Engineer: The target is the sulfur carrier protein ThiS from Natrialbaceae.

Target sequence: MEITVYGPLRAATGSKTVGLEFAGDTVADAIDAFADAYPRAEQYLYDDRGAIRASVRVTVDGERAELEAPISDDASLALMPAVQGGSREGERTGERACERSARSRV

Starting binder: PSPRERLQALKEYTASVLLRIFHILFELGVKHGEMEEYMRLMDIIDDYHYMATKSEDYEEVLRIKEFAEAVLKELQQ

Predicted complex (target, then binder):
């Protein structure tokens, strides 16, 4: 299976595209296997309870796919991280650590 | 702030703008049923994200920031 990654996931893998072997049946199984191979990716994929974040986005062979979708070992997966996963961006805060400026604040 | 701290802050901000662009492009691909076309755009944006996070050149990151802000503005019209 070939996995293409985006954003900070690319830094976690060190490569835009990686090959992965796994013994699962679903997209969720492939994500779990990916995170096992690349532990630095976990913060962008899972919430505090260990569930895959709802805002994670996946395509299988160029089409949007659900986490429960079946996947074959020869499929091409594209994996995108959640935007707000692990961020300090709260619902009402809209600020980074220690608010200092409106981009000119530091 | 030190030159290193200014560079790091610029890199973090620039990366955050590019991540917002990813989300918009993905949702547009879903909305228009043209996922392959929008993913090609996302791949281009991802190269800029990668360049910005790896760069040690403040002016290079600044140019990427300006590009990202212009793209985001066009997408939000």
């Amino acid at each position: 299976m070939e996995i293409t990654v985006y954003g900070p996931l690319r830094a976690a893998t060190g490569s835009k595209t990686v090959g992965l072997e796994f013994a699962g049946d679903t997209v969720a199984d492939a994500i779990d296997a990916f995170a096992d191979a690349y532990p630095r990716a976990e913060q962008y994929l899972y919430d505090d309870r260990g569930a895959i974040r709802a805002s994670v986005r996946v395509t299988v062979d160029g089409e949007r796919a659900e986490l429960e979708a079946p996947i074959s070992d020869d499929a091409s997966l594209a994996l995108m991280p959640a935007v707000q996963g692990g961020s300090r961006e709260g619902e009402r805060t809209g600020e980074r650590a220690c608010e200092r400026s409106a981009r000119s604040r530091v | 702030p030190s030159p290193r701290e200014r560079l790091q802050a610029l890199k973090e901000y620039t990366a955050s703008v590019l991540l917002r662009i990813f989300h918009i492009l993905f949702e547009l691909g879903v909305k228009h049923g043209e996922m392959e076309e929008y993913m090609r755009l996302m791949d281009i944006i991802d190269d800029y994200h990668y360049m910005a996070t790896k760069s040690e050149d403040y002016e290079e990151v600044l140019r990427i920031k300006e590009f990202a802000e212009a793209v985001l503005k066009e997408l939000q019209q």

Analyst: All structures and effects on binding here are computed, not measured.

Engineer: The first round puts glycine in place of the binder's Phe26, on helix 1, and phenylalanine in place of Tyr50, on helix 2. Phe26 lies against the target's Arg57, Thr59, Arg64 and Met80, and Tyr50 against its Arg10. Does affinity improve?

Analyst: No, predicted affinity drops sharply, and the starting binder remains the parent. No reliable bound structure emerges. Removing a ring that covers so much target surface is the likelier cause, though this round cannot separate the edits.

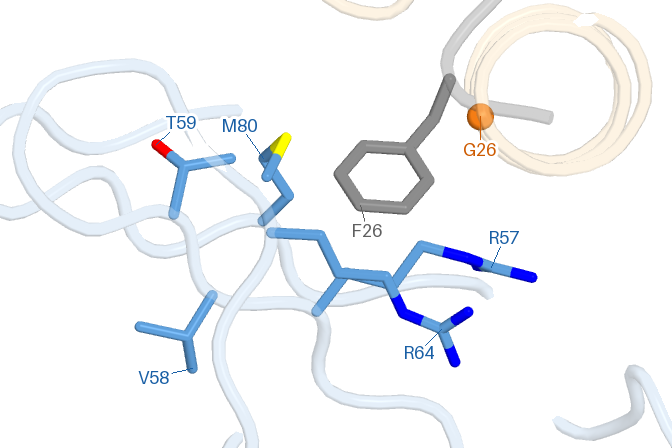
Glycine (orange) in place of Phe26 (gray), with target Arg57, Thr59, Arg64 and Met80 (blue). Each close-up shows one of several predicted models, with close polar atoms joined by dashes; the discussion ignores those that don't recur across predictions.

Engineer: Next come serine in place of Glu36 and tyrosine in place of Asp43, on helix 2. Glu36 has no stable contact, while Asp43 touches and hydrogen-bonds to target Tyr6 and forms a salt bridge with Lys16. Does this tend to improve or spoil binding?

Analyst: It tends to spoil predicted binding, so neither edit stays. Ser36 grazes target Gly62. Tyr43 rests against target Lys16 but loses the salt bridge and the Tyr6 contacts, which probably explains the decline.

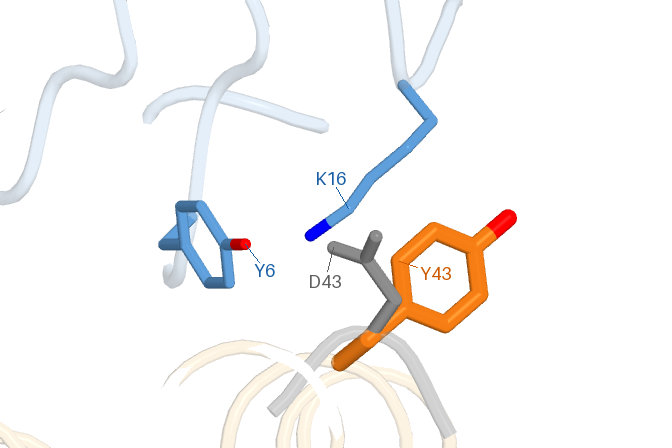
Tyrosine in place of Asp43, with target Tyr6 and Lys16.

Engineer: His49, on helix 2, sits against target Gly7 and Pro8. With glutamate in its place, would binding be weaker or stronger than the parent's?

Analyst: Probably neither; the predictions are roughly equal, and the parent stays. Glu49 keeps the contact with target Gly7 but loses Pro8, suggesting that touching Pro8 from here is dispensable.

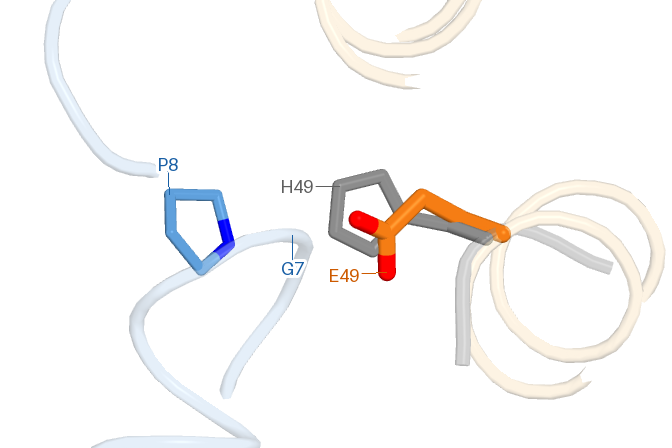
Glutamate in place of His49, with target Gly7 and Pro8.

Engineer: Take glutamate in place of both Tyr13 and Asp47. Tyr13, on helix 1, has no stable target contact; Asp47, on helix 2, forms a salt bridge with target Arg10. Does affinity improve?

Analyst: Yes, predicted affinity improves, and both edits enter the parent. Glu13 also lacks a stable contact, and Glu47 keeps the bridge. Its longer side chain may reach the arginine more comfortably, but the contacts don't show which edit helps.

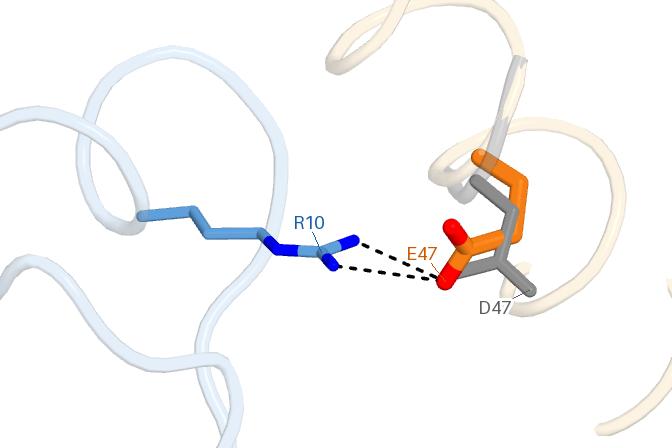
Glutamate in place of Asp47, with target Arg10.

Engineer: Now helix 1 gets tryptophan in place of Leu19 and asparagine in place of Phe26. Leu19 brushes target Pro8, Pro81, Ala82 and Gln84; Phe26 covers target Arg57, Val58, Thr59, Arg64 and Met80. Does that improve or spoil binding?

Analyst: It is predicted to spoil it badly, so the parent stays. The binder cannot be placed with confidence. Asparagine, like glycine, lacks the broad nonpolar face of phenylalanine, and tryptophan may crowd its site. Either could be responsible.

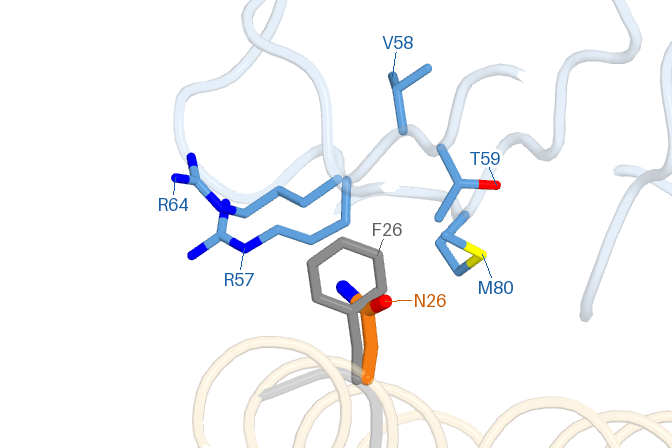
Asparagine in place of Phe26, overlaid on the parent's pose, with target Arg57, Thr59, Arg64 and Met80.

Engineer: Would leucine in place of His49, which touches target Gly7 and Pro8, bind weaker or stronger?

Analyst: Much weaker, the prediction says, so His49 stays. Leu49 touches only target Gly7, and the binder's Phe22 loses its own contact there. Glutamate gives up Pro8 harmlessly, so the trouble may be leucine's lack of a polar group or its branched shape.

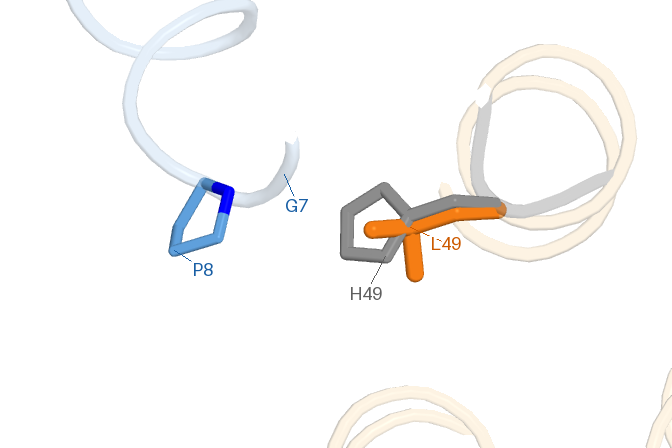
Leucine in place of His49, with the parent overlaid on the new pose beside target Gly7 and Pro8.

Engineer: Helix 2 gets histidine in place of Met35 and phenylalanine in place of Asp46. Met35 touches target Thr59. Asp46 rests on target Tyr6, hydrogen-bonds to the Gly7 backbone, and forms salt bridges with Arg10 and Lys16. Does affinity improve?

Analyst: No, computed affinity falls steeply, and both edits are dropped. There is no trustworthy model of the complex. A phenyl ring offers neither aspartate's charge nor its hydrogen bond, a plausible cause, though His35 may contribute.

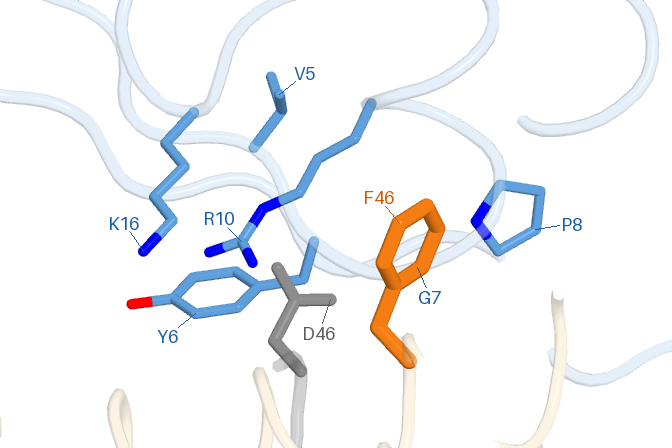
Phenylalanine in place of Asp46, with target Tyr6, Gly7, Arg10 and Lys16.

Engineer: Consider glutamine in place of both Phe22 and His49. Phe22, on helix 1, lies against target Tyr6 and Gly7, and His49 against target Gly7 and Pro8. Does this tend to improve or spoil binding?

Analyst: It tends to improve predicted binding, and this becomes the parent. Gln22 only skims target Tyr6, Gly7 and Met80, Gln49 keeps target Gly7, and the binder's Met35 leaves target Thr59. These lighter contacts don't explain the gain, and neither edit can be credited alone.

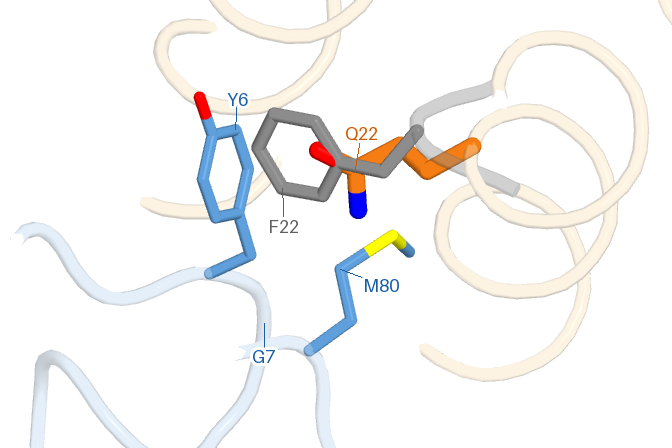
Glutamine in place of Phe22, with target Tyr6, Gly7 and Met80.

Engineer: With methionine in place of Gln22, which skims those same target residues, is binding weaker or stronger?

Analyst: Stronger, by the prediction, and Met22 is carried forward. It settles against target Tyr6 and Met80, while the binder's Phe26 gives up its Met80 contact. A flexible nonpolar chain probably suits this hydrophobic patch better than an amide does.

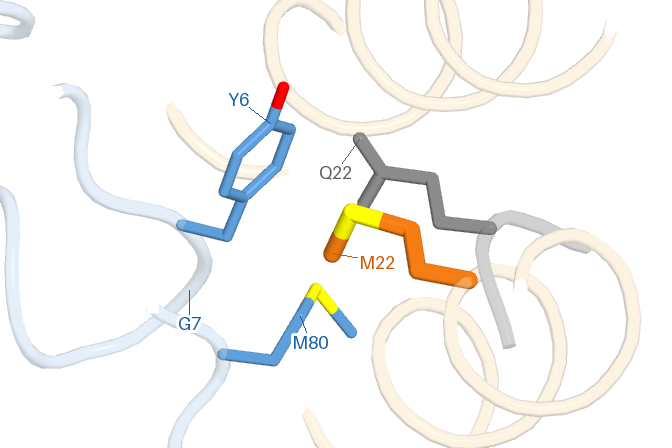
Methionine in place of Gln22, with target Tyr6, Gly7 and Met80.

Engineer: Next are aspartate in place of Glu47 and lysine in place of Tyr50. Glu47 pairs with the charge of target Arg10, and Tyr50 lies against the same arginine. Does affinity improve?

Analyst: No, predicted affinity drops a long way, and the parent stands. Neither new residue holds a target contact. The binder's Asp43 and Asp46 stop packing against target Tyr6, and Met39 leaves target Thr59, although Glu27 gains a bridge to target Arg64 and Asp46 packs against Arg10. Lysine may repel that arginine, but the shorter acid could also matter.

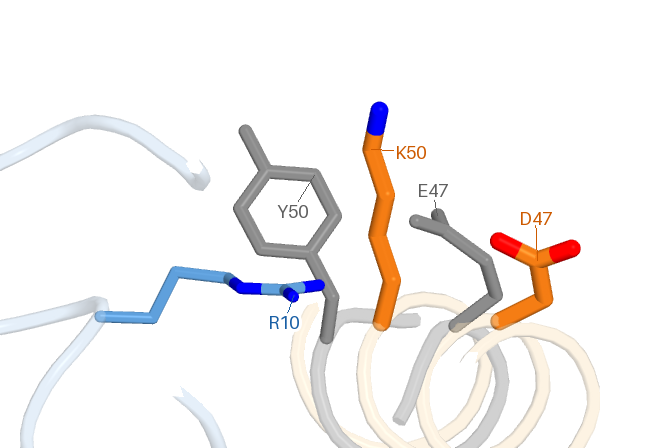
Aspartate in place of Glu47 and lysine in place of Tyr50, with target Arg10.

Engineer: Helix 1 gets tyrosine in place of Glu12, which has no stable contact, and glutamine in place of His23. His23 touches target Ser55, Met80 and Val83 and hydrogen-bonds to the Pro81 backbone. Does that improve or spoil binding?

Analyst: It is expected to spoil it, so neither is kept. Tyr12 finds no steady partner, and Gln23 retains only target Val83. Losing histidine's packing and hydrogen bond is the likelier explanation.

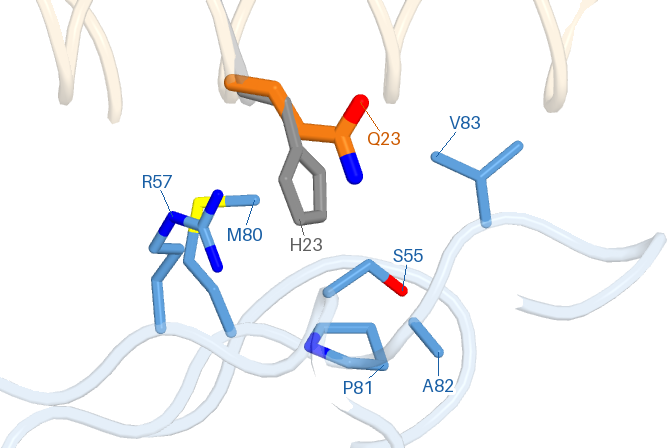
Glutamine in place of His23, with target Ser55, Met80, Pro81 and Val83.

Engineer: Asp46 engages target Tyr6, Gly7, Arg10 and Lys16. Would tyrosine in its place bind weaker or stronger?

Analyst: Far weaker in the prediction, so Asp46 stays. No convincing bound arrangement appears. This lone edit echoes the round with phenylalanine here, suggesting that the site between the target's positive charges suits a small acid and cannot accommodate a bulky ring.

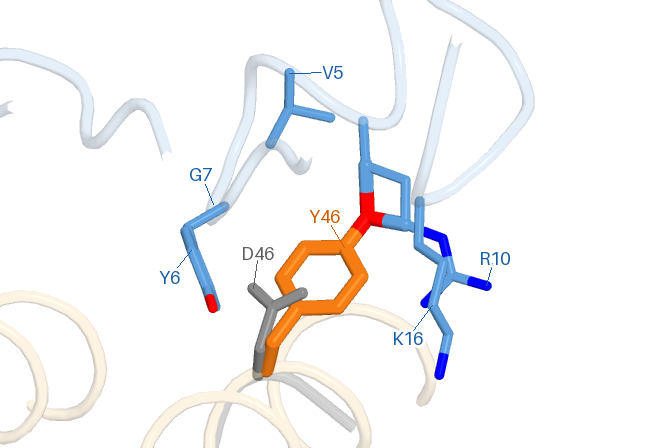
Tyrosine in place of Asp46, with target Tyr6, Gly7, Arg10 and Lys16.

Engineer: Take glycine in place of Glu13, which has no stable contact, and phenylalanine in place of Tyr50, which lies on target Arg10. Does affinity improve?

Analyst: No, predicted affinity is steady, and the parent is retained. Phe50 still lies on the arginine, though the binder's His23 loses target Ser55. The tyrosine hydroxyl seems unnecessary, which points to Gly26 as the problem in the first round.

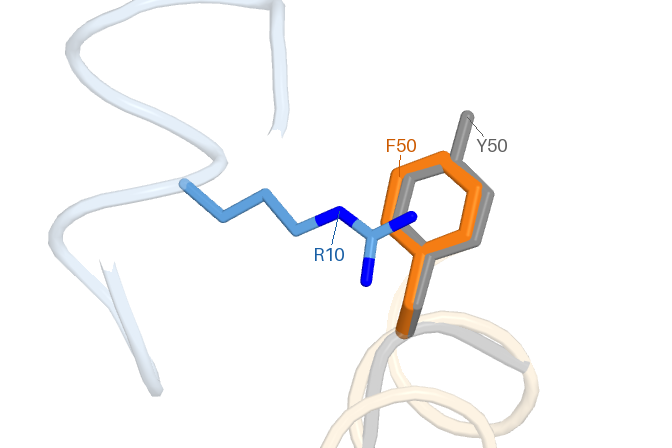
Phenylalanine in place of Tyr50, with target Arg10.

Engineer: Now come proline in place of Phe26 and asparagine in place of Asp43. Phe26 covers target Arg57, Val58, Thr59 and Arg64; Asp43 holds target Tyr6 and Lys16. Do these tend to improve or spoil binding?

Analyst: They spoil modelled binding severely and are discarded. Pro26 merely grazes target Met80, and Asn43 keeps only the hydrogen bond to target Tyr6. The binder's Met22 and His23 lose target Met80 and Ser55, respectively. Proline removes the aromatic ring and may distort helix 1, while asparagine removes a charge; both could hurt.

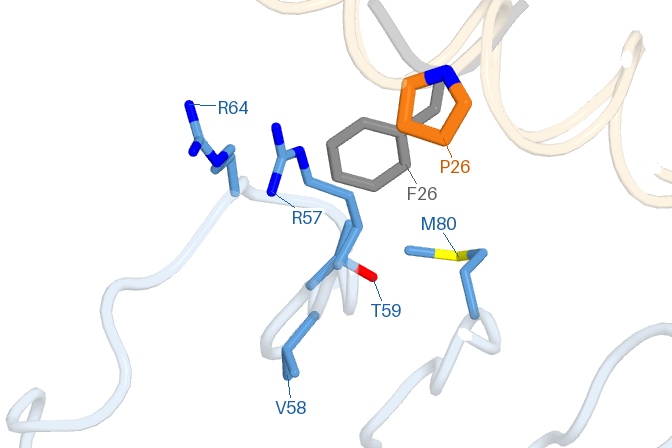
Proline in place of Phe26, with target Arg57, Thr59, Arg64 and Met80.

Engineer: What about aspartate in place of Leu19 and valine in place of His23? Leu19 now rests on target Pro81 and Val83, and His23 engages target Ser55, Met80, Pro81 and Val83. Weaker or stronger?

Analyst: Much weaker, as computed, so the parent stays. Asp19 keeps target Val83, and Val23 just brushes target Arg57 and Val83. The binder's Met22 loses target Tyr6 and Met80, though Met35 regains target Thr59. A charge beside nonpolar residues and the lost backbone hydrogen bond may together loosen helix 1.

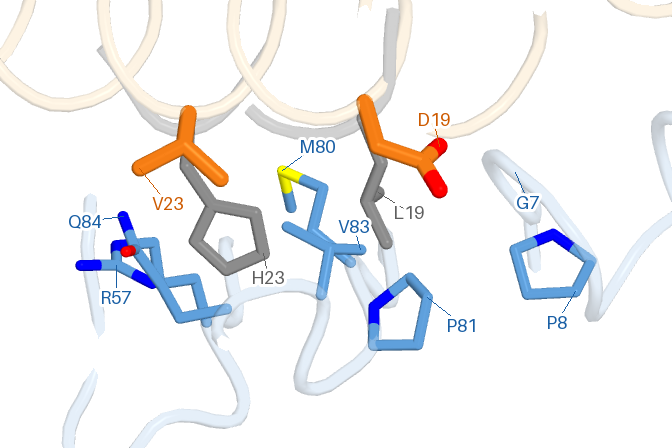
Valine in place of His23 and aspartate in place of Leu19, with target Arg57, Met80, Pro81 and Val83.

Engineer: Consider asparagine in place of His23, with those same contacts, and aspartate in place of Glu47, which bridges to target Arg10. Does affinity improve?

Analyst: No, predicted affinity drops, and neither edit stays. Asn23 hydrogen-bonds to target Arg57 and the Pro81 backbone and touches Arg57, Met80 and Ala82, but leaves Ser55 and Val83. Asp47 keeps the bridge, and the binder's Leu19 loses target Pro81. Either the shifted packing or the shorter acid might be responsible.

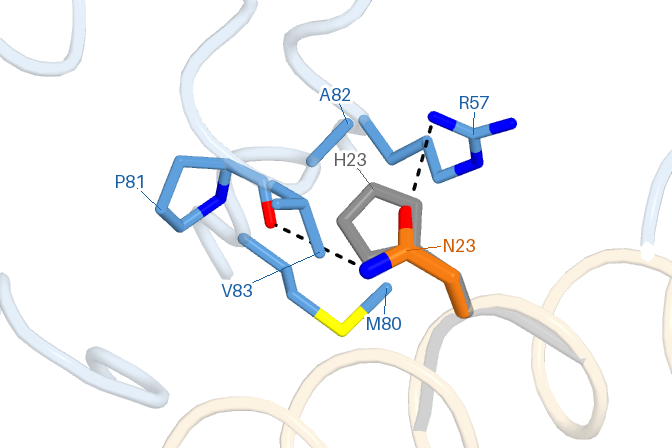
Asparagine in place of His23, with the parent overlaid on the new pose beside target Arg57, Met80, Pro81, Ala82 and Val83.

Engineer: Which design is best overall?

Analyst: The parent carrying Glu13, Met22, Glu47 and Gln49. It is predicted to bind far better than the start, with a confidently modelled interface.

Its sequence: PSPRERLQALKEETASVLLRIMHILFELGVKHGEMEEYMRLMDIIDEYQYMATKSEDYEEVLRIKEFAEAVLKELQQ

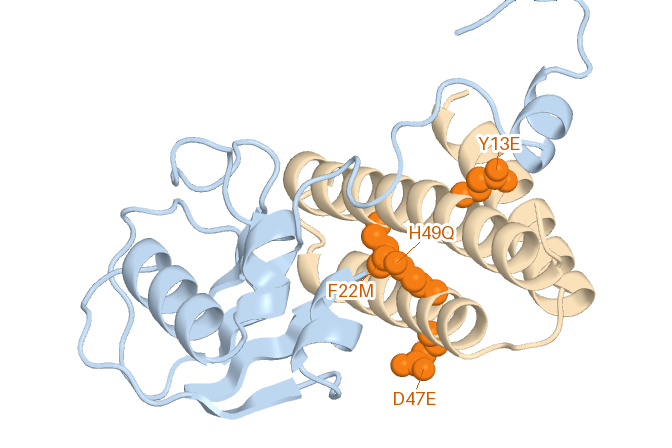
The final complex, with the target pale blue, the binder pale orange and side chains that differ from the start as orange spheres.

Engineer: What does this target want from a binder?

Analyst: On helix 1, the predictions favor close packing: an aromatic Phe26 over the target's Arg57 to Thr59 strand, a flexible nonpolar Met22 against its Tyr6 and Met80, Leu19 against its Pro81 and Val83, and His23 hydrogen-bonded to its Pro81 backbone.

On helix 2, they favor acids facing the target's Arg10 and Lys16, namely Asp43, Asp46 and Glu47, along with an aromatic ring at binder position 50 and a polar side chain at 49.

They disfavor aromatic rings at binder position 46 and leucine at 49. Paired edits also argue, less directly, against losing the ring at 26, replacing His23 or Asp43, and placing an acid at 19 or a positive charge at 50.